Designing a minibinder against an archaeal S24/S26 peptidase domain

The target is the peptidase S24/S26A/S26B/S26C domain-containing protein from a Candidatus Pacearchaeota archaeon.

Target sequence: MKDLLIKISRLILEMFGEVVVDEYKPTVDIPSPRDIVPNENIAYNKAKKTITIKGIRGDIWLTTVSDTNSMDPVMDYGHTCILTSDFNHEDLVIGSVVVYWNGERDIIHRITDIGDDDEGRFYILKGDNNSQPDNYIVRDWHIHWLLLGVIY

Starting binder: QKRLLVIIGDEVMELTEEEIDEALQSPDQSVEKDFAGNLYRVTITDEFEQGKNTLYLATAERIN

In silico complex, binder last:
């Protein structure tokens, strides 16, 4: 219905000689992570071919992906993840990738929903390639690390 | 403090300081660890000093 109405509207405008430019529409609705590191904190030394990232709160942790992962294509076998353990919970948004404790293991997945219930704020996590969200209500104290970036 | 994390599938494996020390003392910088029903050889490939922490980069290979 909506797509048909857009086509009809475009045809009407073209009849009157108007140039119609389509608005950007992404094909997959996967939310983007928040920008955590300001651009002024990223420096490139051209002579040494080094990149310096500064001003990150807390410890930066580097870790590799050692097996097939449900966050493909963002991360997969052999990729290096940059994590931080010191972040404010207001830095967590829909689209953030986090490591959370599910009661048994630490899981690295994407926040797909944030809500509030009688117990407080909660998060819903999902692997990007999974068909269903994780079957857990995740709280602030379950979230251990925030993904800052992936090096391929 | 000594910290070492490896992502295996969707899960994060963290070694204890004792496991890290065992790897560091071995000739090939590795230690074997059971995780999620499998046996892995974790090999330390680099280390970084960050404040009072020493952080280790490692790879893991399933060996069973």

Every structure here, and every gain, loss or tie in binding, is a computational estimate rather than a measurement.

1. In the presence of I7T and E11Y, predicted binding appears enhanced. On the binder's first strand, Thr7 gives up some of isoleucine's packing but adds a side-chain hydrogen bond to target Thr63. Next door on the second strand, Tyr11 loses glutamate's salt bridge to target Arg105 while still lying against it and Ile107. Either edit could be responsible, and both enter the running best.

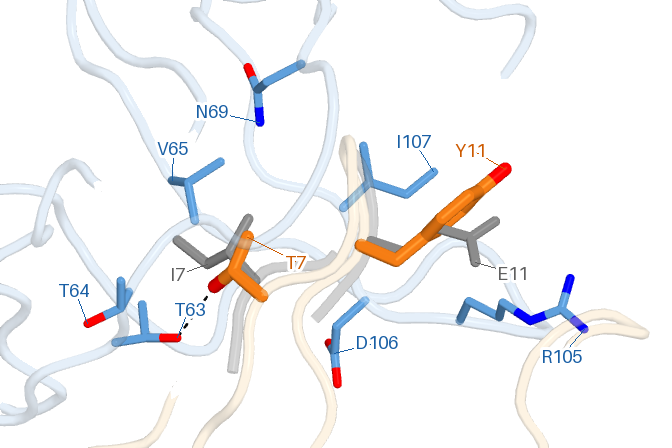
I7T and E11Y near target Thr63, Val65, Arg105 and Ile107, with old side chains gray, new ones orange and target residues blue. Here and below, any dashes link polar atoms that lie close in one sampled model; a bond that most other predictions lack is treated as absent in the text.

2. What F35Q with Q50K does, basically, is reduce predicted binding sharply, leaving no reliable pose. In the running best, Phe35 rests on target Arg105, while Gln50 hydrogen-bonds to the backbone of target Ile60. Losing either could matter, and we keep neither edit.

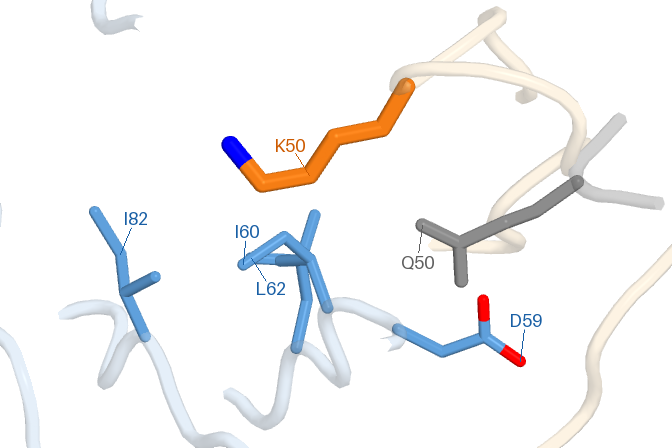
Q50K, overlaid on the earlier pose, with target Asp59, Ile60 and Leu62.

3. Probably, R3E with F35L leaves the binder holding the target far less tightly, and the model cannot place it with confidence. The pair removes Arg3 from target Trp61 and the Phe35 ring from target Arg105. Arginine often stacks well on aromatic rings, so both may be real losses.

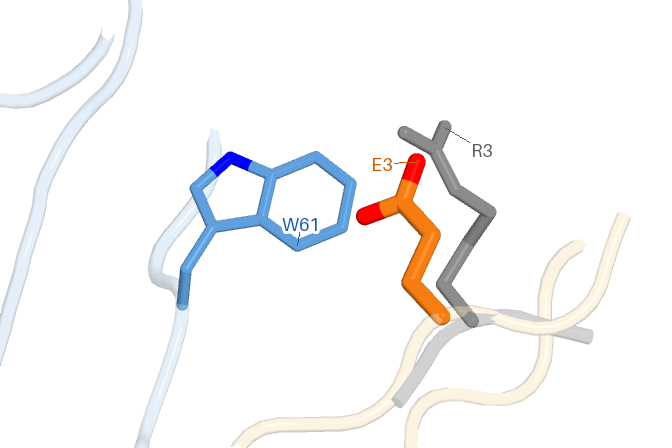
R3E, overlaid on the earlier pose, with target Trp61.

4. The predicted interaction between the target and the F35Q, A58G variant suffers badly, with no dependable pose. Binder Ala58 only grazes target Thr64, though glycine could loosen its strand. Replacing Phe35 is the common thread with the previous two mutants, which suggests the ring matters, but it never changes alone.

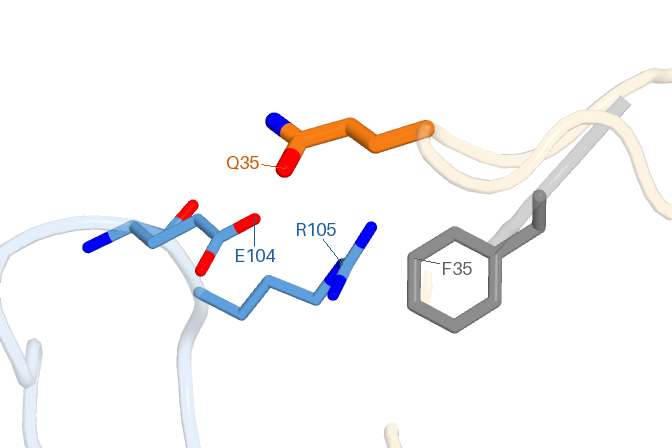
F35Q, overlaid on the earlier pose, with target Glu104 and Arg105.

5. For the D10W, L55M variant, the modelled interface binds worse. The binder's loop residue Asp10 hydrogen-bonds to target Ser70 and His109, and tryptophan trades those bonds for packing on Ser70 and Ile107. Met55 touches target Trp61 just as leucine does, so the lost polar bonds are the likelier cause.

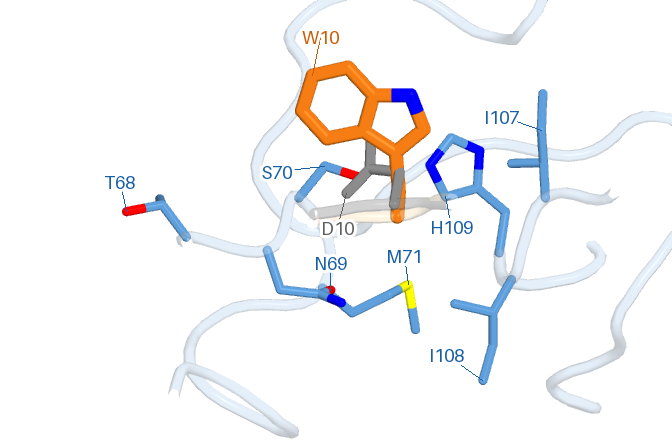
D10W with target Ser70, Ile107 and His109.

6. As a variant of the running best, Y56W with A60L is predicted to be a far weaker binder, with no settled pose. Binder Tyr56 has no lasting target contact, while Ala60 makes a backbone hydrogen bond to target Ser66. Extra bulk might disturb that bond or the binder's own fold.

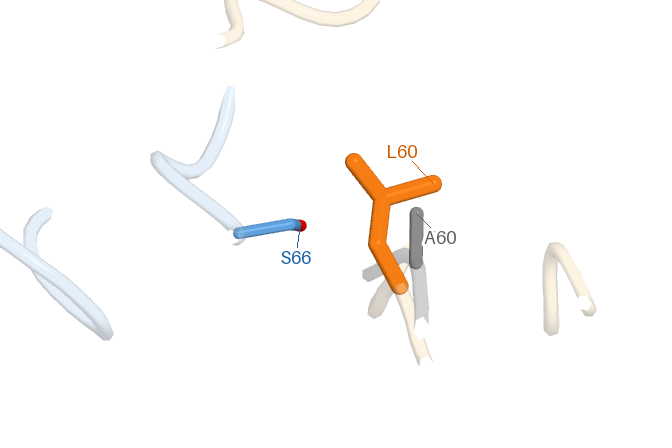
A60L, overlaid on the earlier pose, with target Ser66.

7. In the presence of K52E and T59L, computed binding appears enhanced. The binder's loop position 52 makes no steady contact either way. On its fifth strand, Thr59 only brushes target Thr64 and Ser66, whereas the longer leucine settles against both. That fit plausibly explains the gain, although a charge effect remains possible. Both edits carry forward.

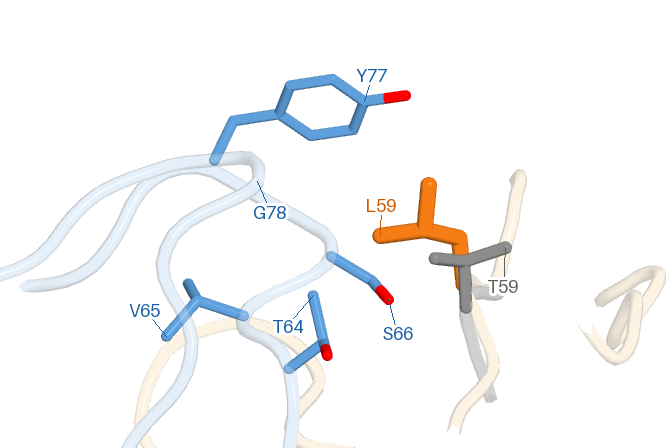
T59L with target Thr64, Ser66 and Tyr77.

8. What I8V with A36R does is reduce predicted binding. Binder position 8 hardly reaches target Asp67 with either side chain. Arg36 makes more contact with target Arg105 than alanine does, but brings positive charge up to positive charge, and repulsion may outweigh the packing.

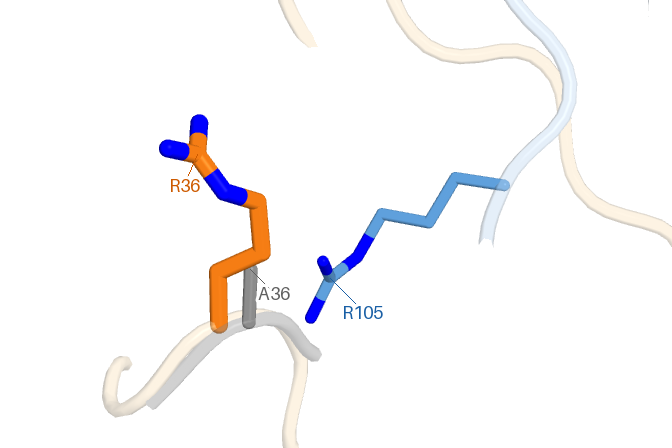
A36R with target Arg105.

9. Q50N probably leaves the binder holding the target about as tightly. The shorter amide stops packing against target Ile60, yet still touches target Asp59 and hydrogen-bonds to the Ile60 backbone. The lost packing seems dispensable here. The running best keeps Gln50.

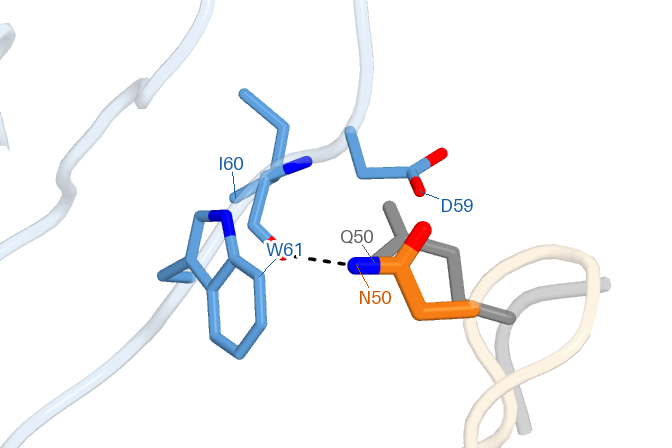
Q50N with target Asp59 and Ile60.

10. The predicted interaction with the V12K variant suffers severely, and no trustworthy pose emerges. Binder Val12 nestles against target Val99 and Ile108 while its backbone pairs with target Asp106. Presumably this hydrophobic spot cannot accommodate a long, charged side chain.

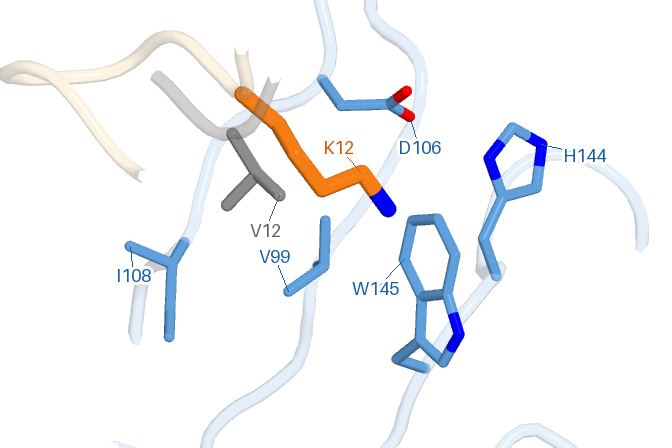
V12K, overlaid on the earlier pose, with target Val99, Asp106 and Ile108.

11. For the E14K variant, the modelled interface binds better. Glu14, on the binder's second strand, has no steady partner, but lysine lies against target Trp61, whose ring suits a long, positive side chain. Binder Arg3 also gains a salt bridge to target Asp59, and binder Leu55 shifts from Trp61 to Ile60. The gain may reflect this whole rearrangement, and Lys14 joins the running best.

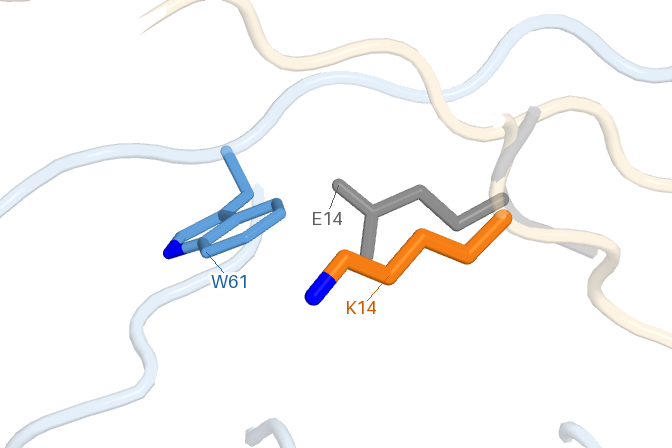
E14K with target Trp61.

12. As a variant of the running best, R3K is predicted to be about equally effective. Lysine preserves the salt bridge to target Asp59 and the contact with target Trp61, so either long, positive residue seems to serve. Arg3 stays.

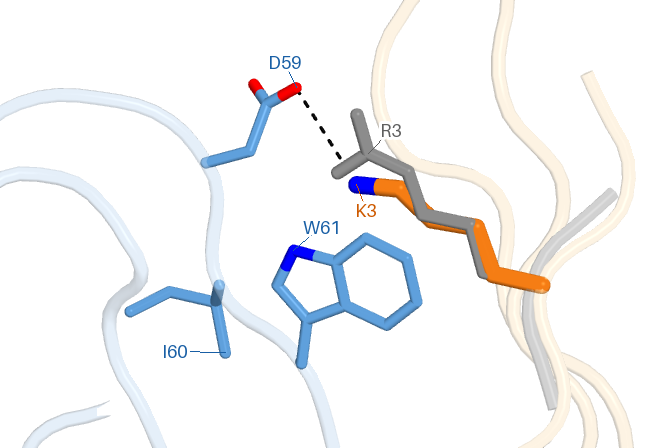
R3K with target Asp59 and Trp61.

13. With G9T and F48W, predicted binding appears greatly diminished, and the pose becomes uncertain. Binder Gly9 sits in a loop, its backbone hydrogen-bonded to target Asn69, and binder Phe48 rests on target Leu62. Threonine might strain the loop, or tryptophan might crowd its site; we cannot separate the two.

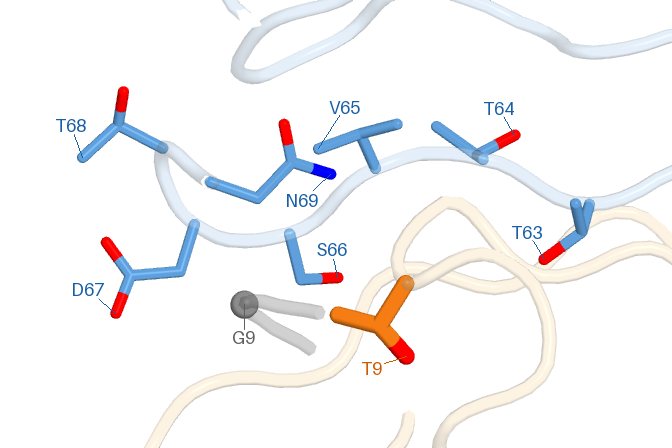
G9T, overlaid on the earlier pose, with target Ser66, Asp67, Thr68 and Asn69.

14. What T7V does, basically, is reduce predicted binding. Valine has nearly threonine's shape and keeps the backbone bonds to target Thr63, Thr64 and Ser66, but it has no hydroxyl to offer Thr63. Neighbouring packing shifts too, yet this single edit argues that the hydroxyl is useful, and may have helped in the first mutant.

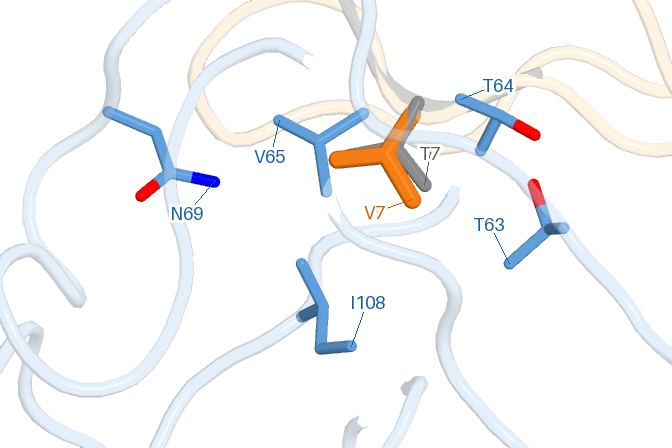
T7V with target Thr63, Thr64 and Val65.

15. Probably, L5V with Q50N leaves the binder holding the target less tightly. Val5 touches the same target residues as leucine: Trp61, Thr63 and Trp145. Asn50 this time loses steady contact, and binder Asn53 loses its hydrogen bond to target Asp59. Since Q50N alone was about neutral on an earlier design, suspicion falls on the smaller Val5 or on the combination.

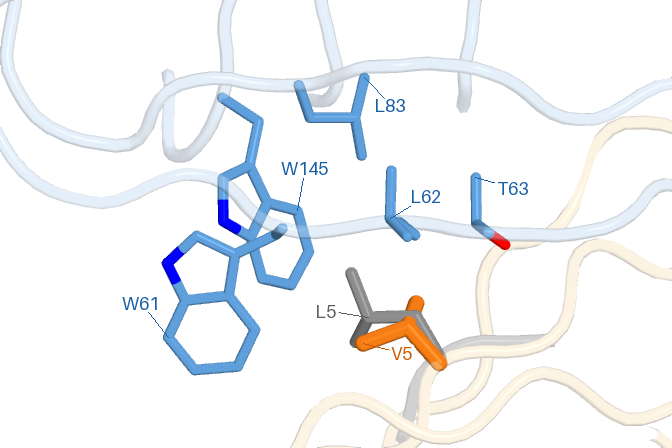
L5V with target Trp61, Thr63 and Trp145.

16. The predicted interaction with the V6S, L55I variant suffers heavily, with no convincing pose. Binder Val6 makes a backbone hydrogen bond to target Thr63, and binder Leu55 lies against target Ile60 and Leu62. Serine favors strands less than valine, and isoleucine branches differently from leucine, but the contacts do not settle the cause.

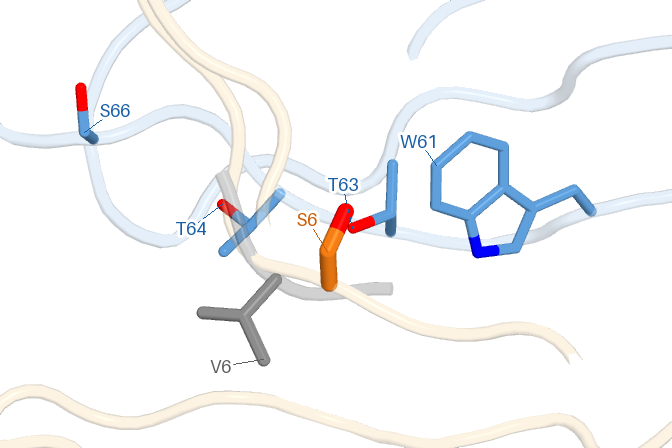
V6S, overlaid on the earlier pose, with target Trp61, Thr63 and Thr64.

17. For the D34T variant, the modelled interface binds much as before. Neither side chain, on the binder's third strand, makes steady contact with the target, which fits the tie. Asp34 stays.

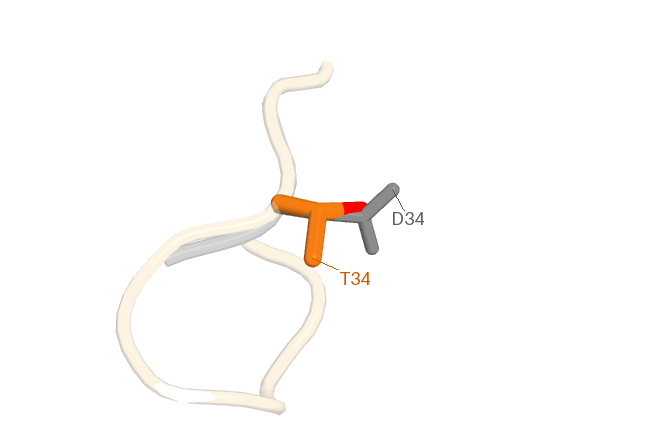
D34T, with no target residue near enough to draw.

The best design overall is mutant 11, carrying I7T, E11Y, E14K, K52E and T59L. Its modelled interface is confident, and it is predicted to bind far better than the start.

Final binder: QKRLLVTIGDYVMKLTEEEIDEALQSPDQSVEKDFAGNLYRVTITDEFEQGENTLYLALAERIN

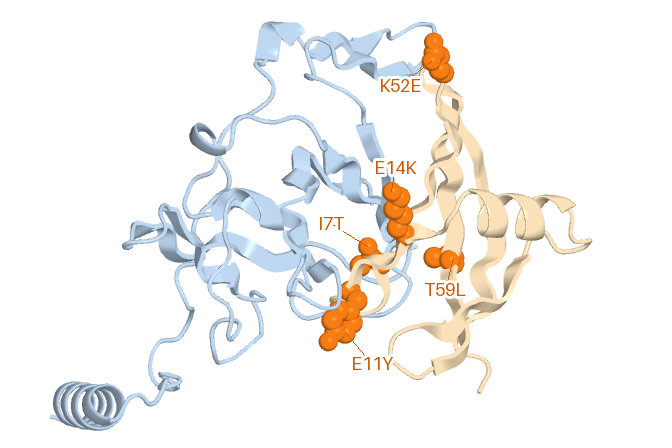
The final complex, with the target pale blue, the binder pale orange and the changed side chains as orange spheres.

So what does this target want? The predictions favor a binder whose backbone pairs with target Thr63 to Ser66 through positions 5 to 7, and with target Asp106 and Ile108 through positions 12 and 10. On that frame, they favor threonine at 7 for target Thr63, a compact hydrophobe at 12 for target Val99 and Ile108, and long, positive side chains at 3 and 14 around target Trp61 and Asp59.

Less certainly, because the evidence comes from paired edits, they favor aspartate at binder position 10 for target Ser70 and His109, aromatics at 11 and 35 against target Arg105, and leucines at 5 and 59. An amide at 50 suits the backbone of target Ile60. They argue against lysine at 12 or valine at 7 and, more tentatively, against positive charge beside target Arg105 or extra bulk at binder positions 9, 48 and 60.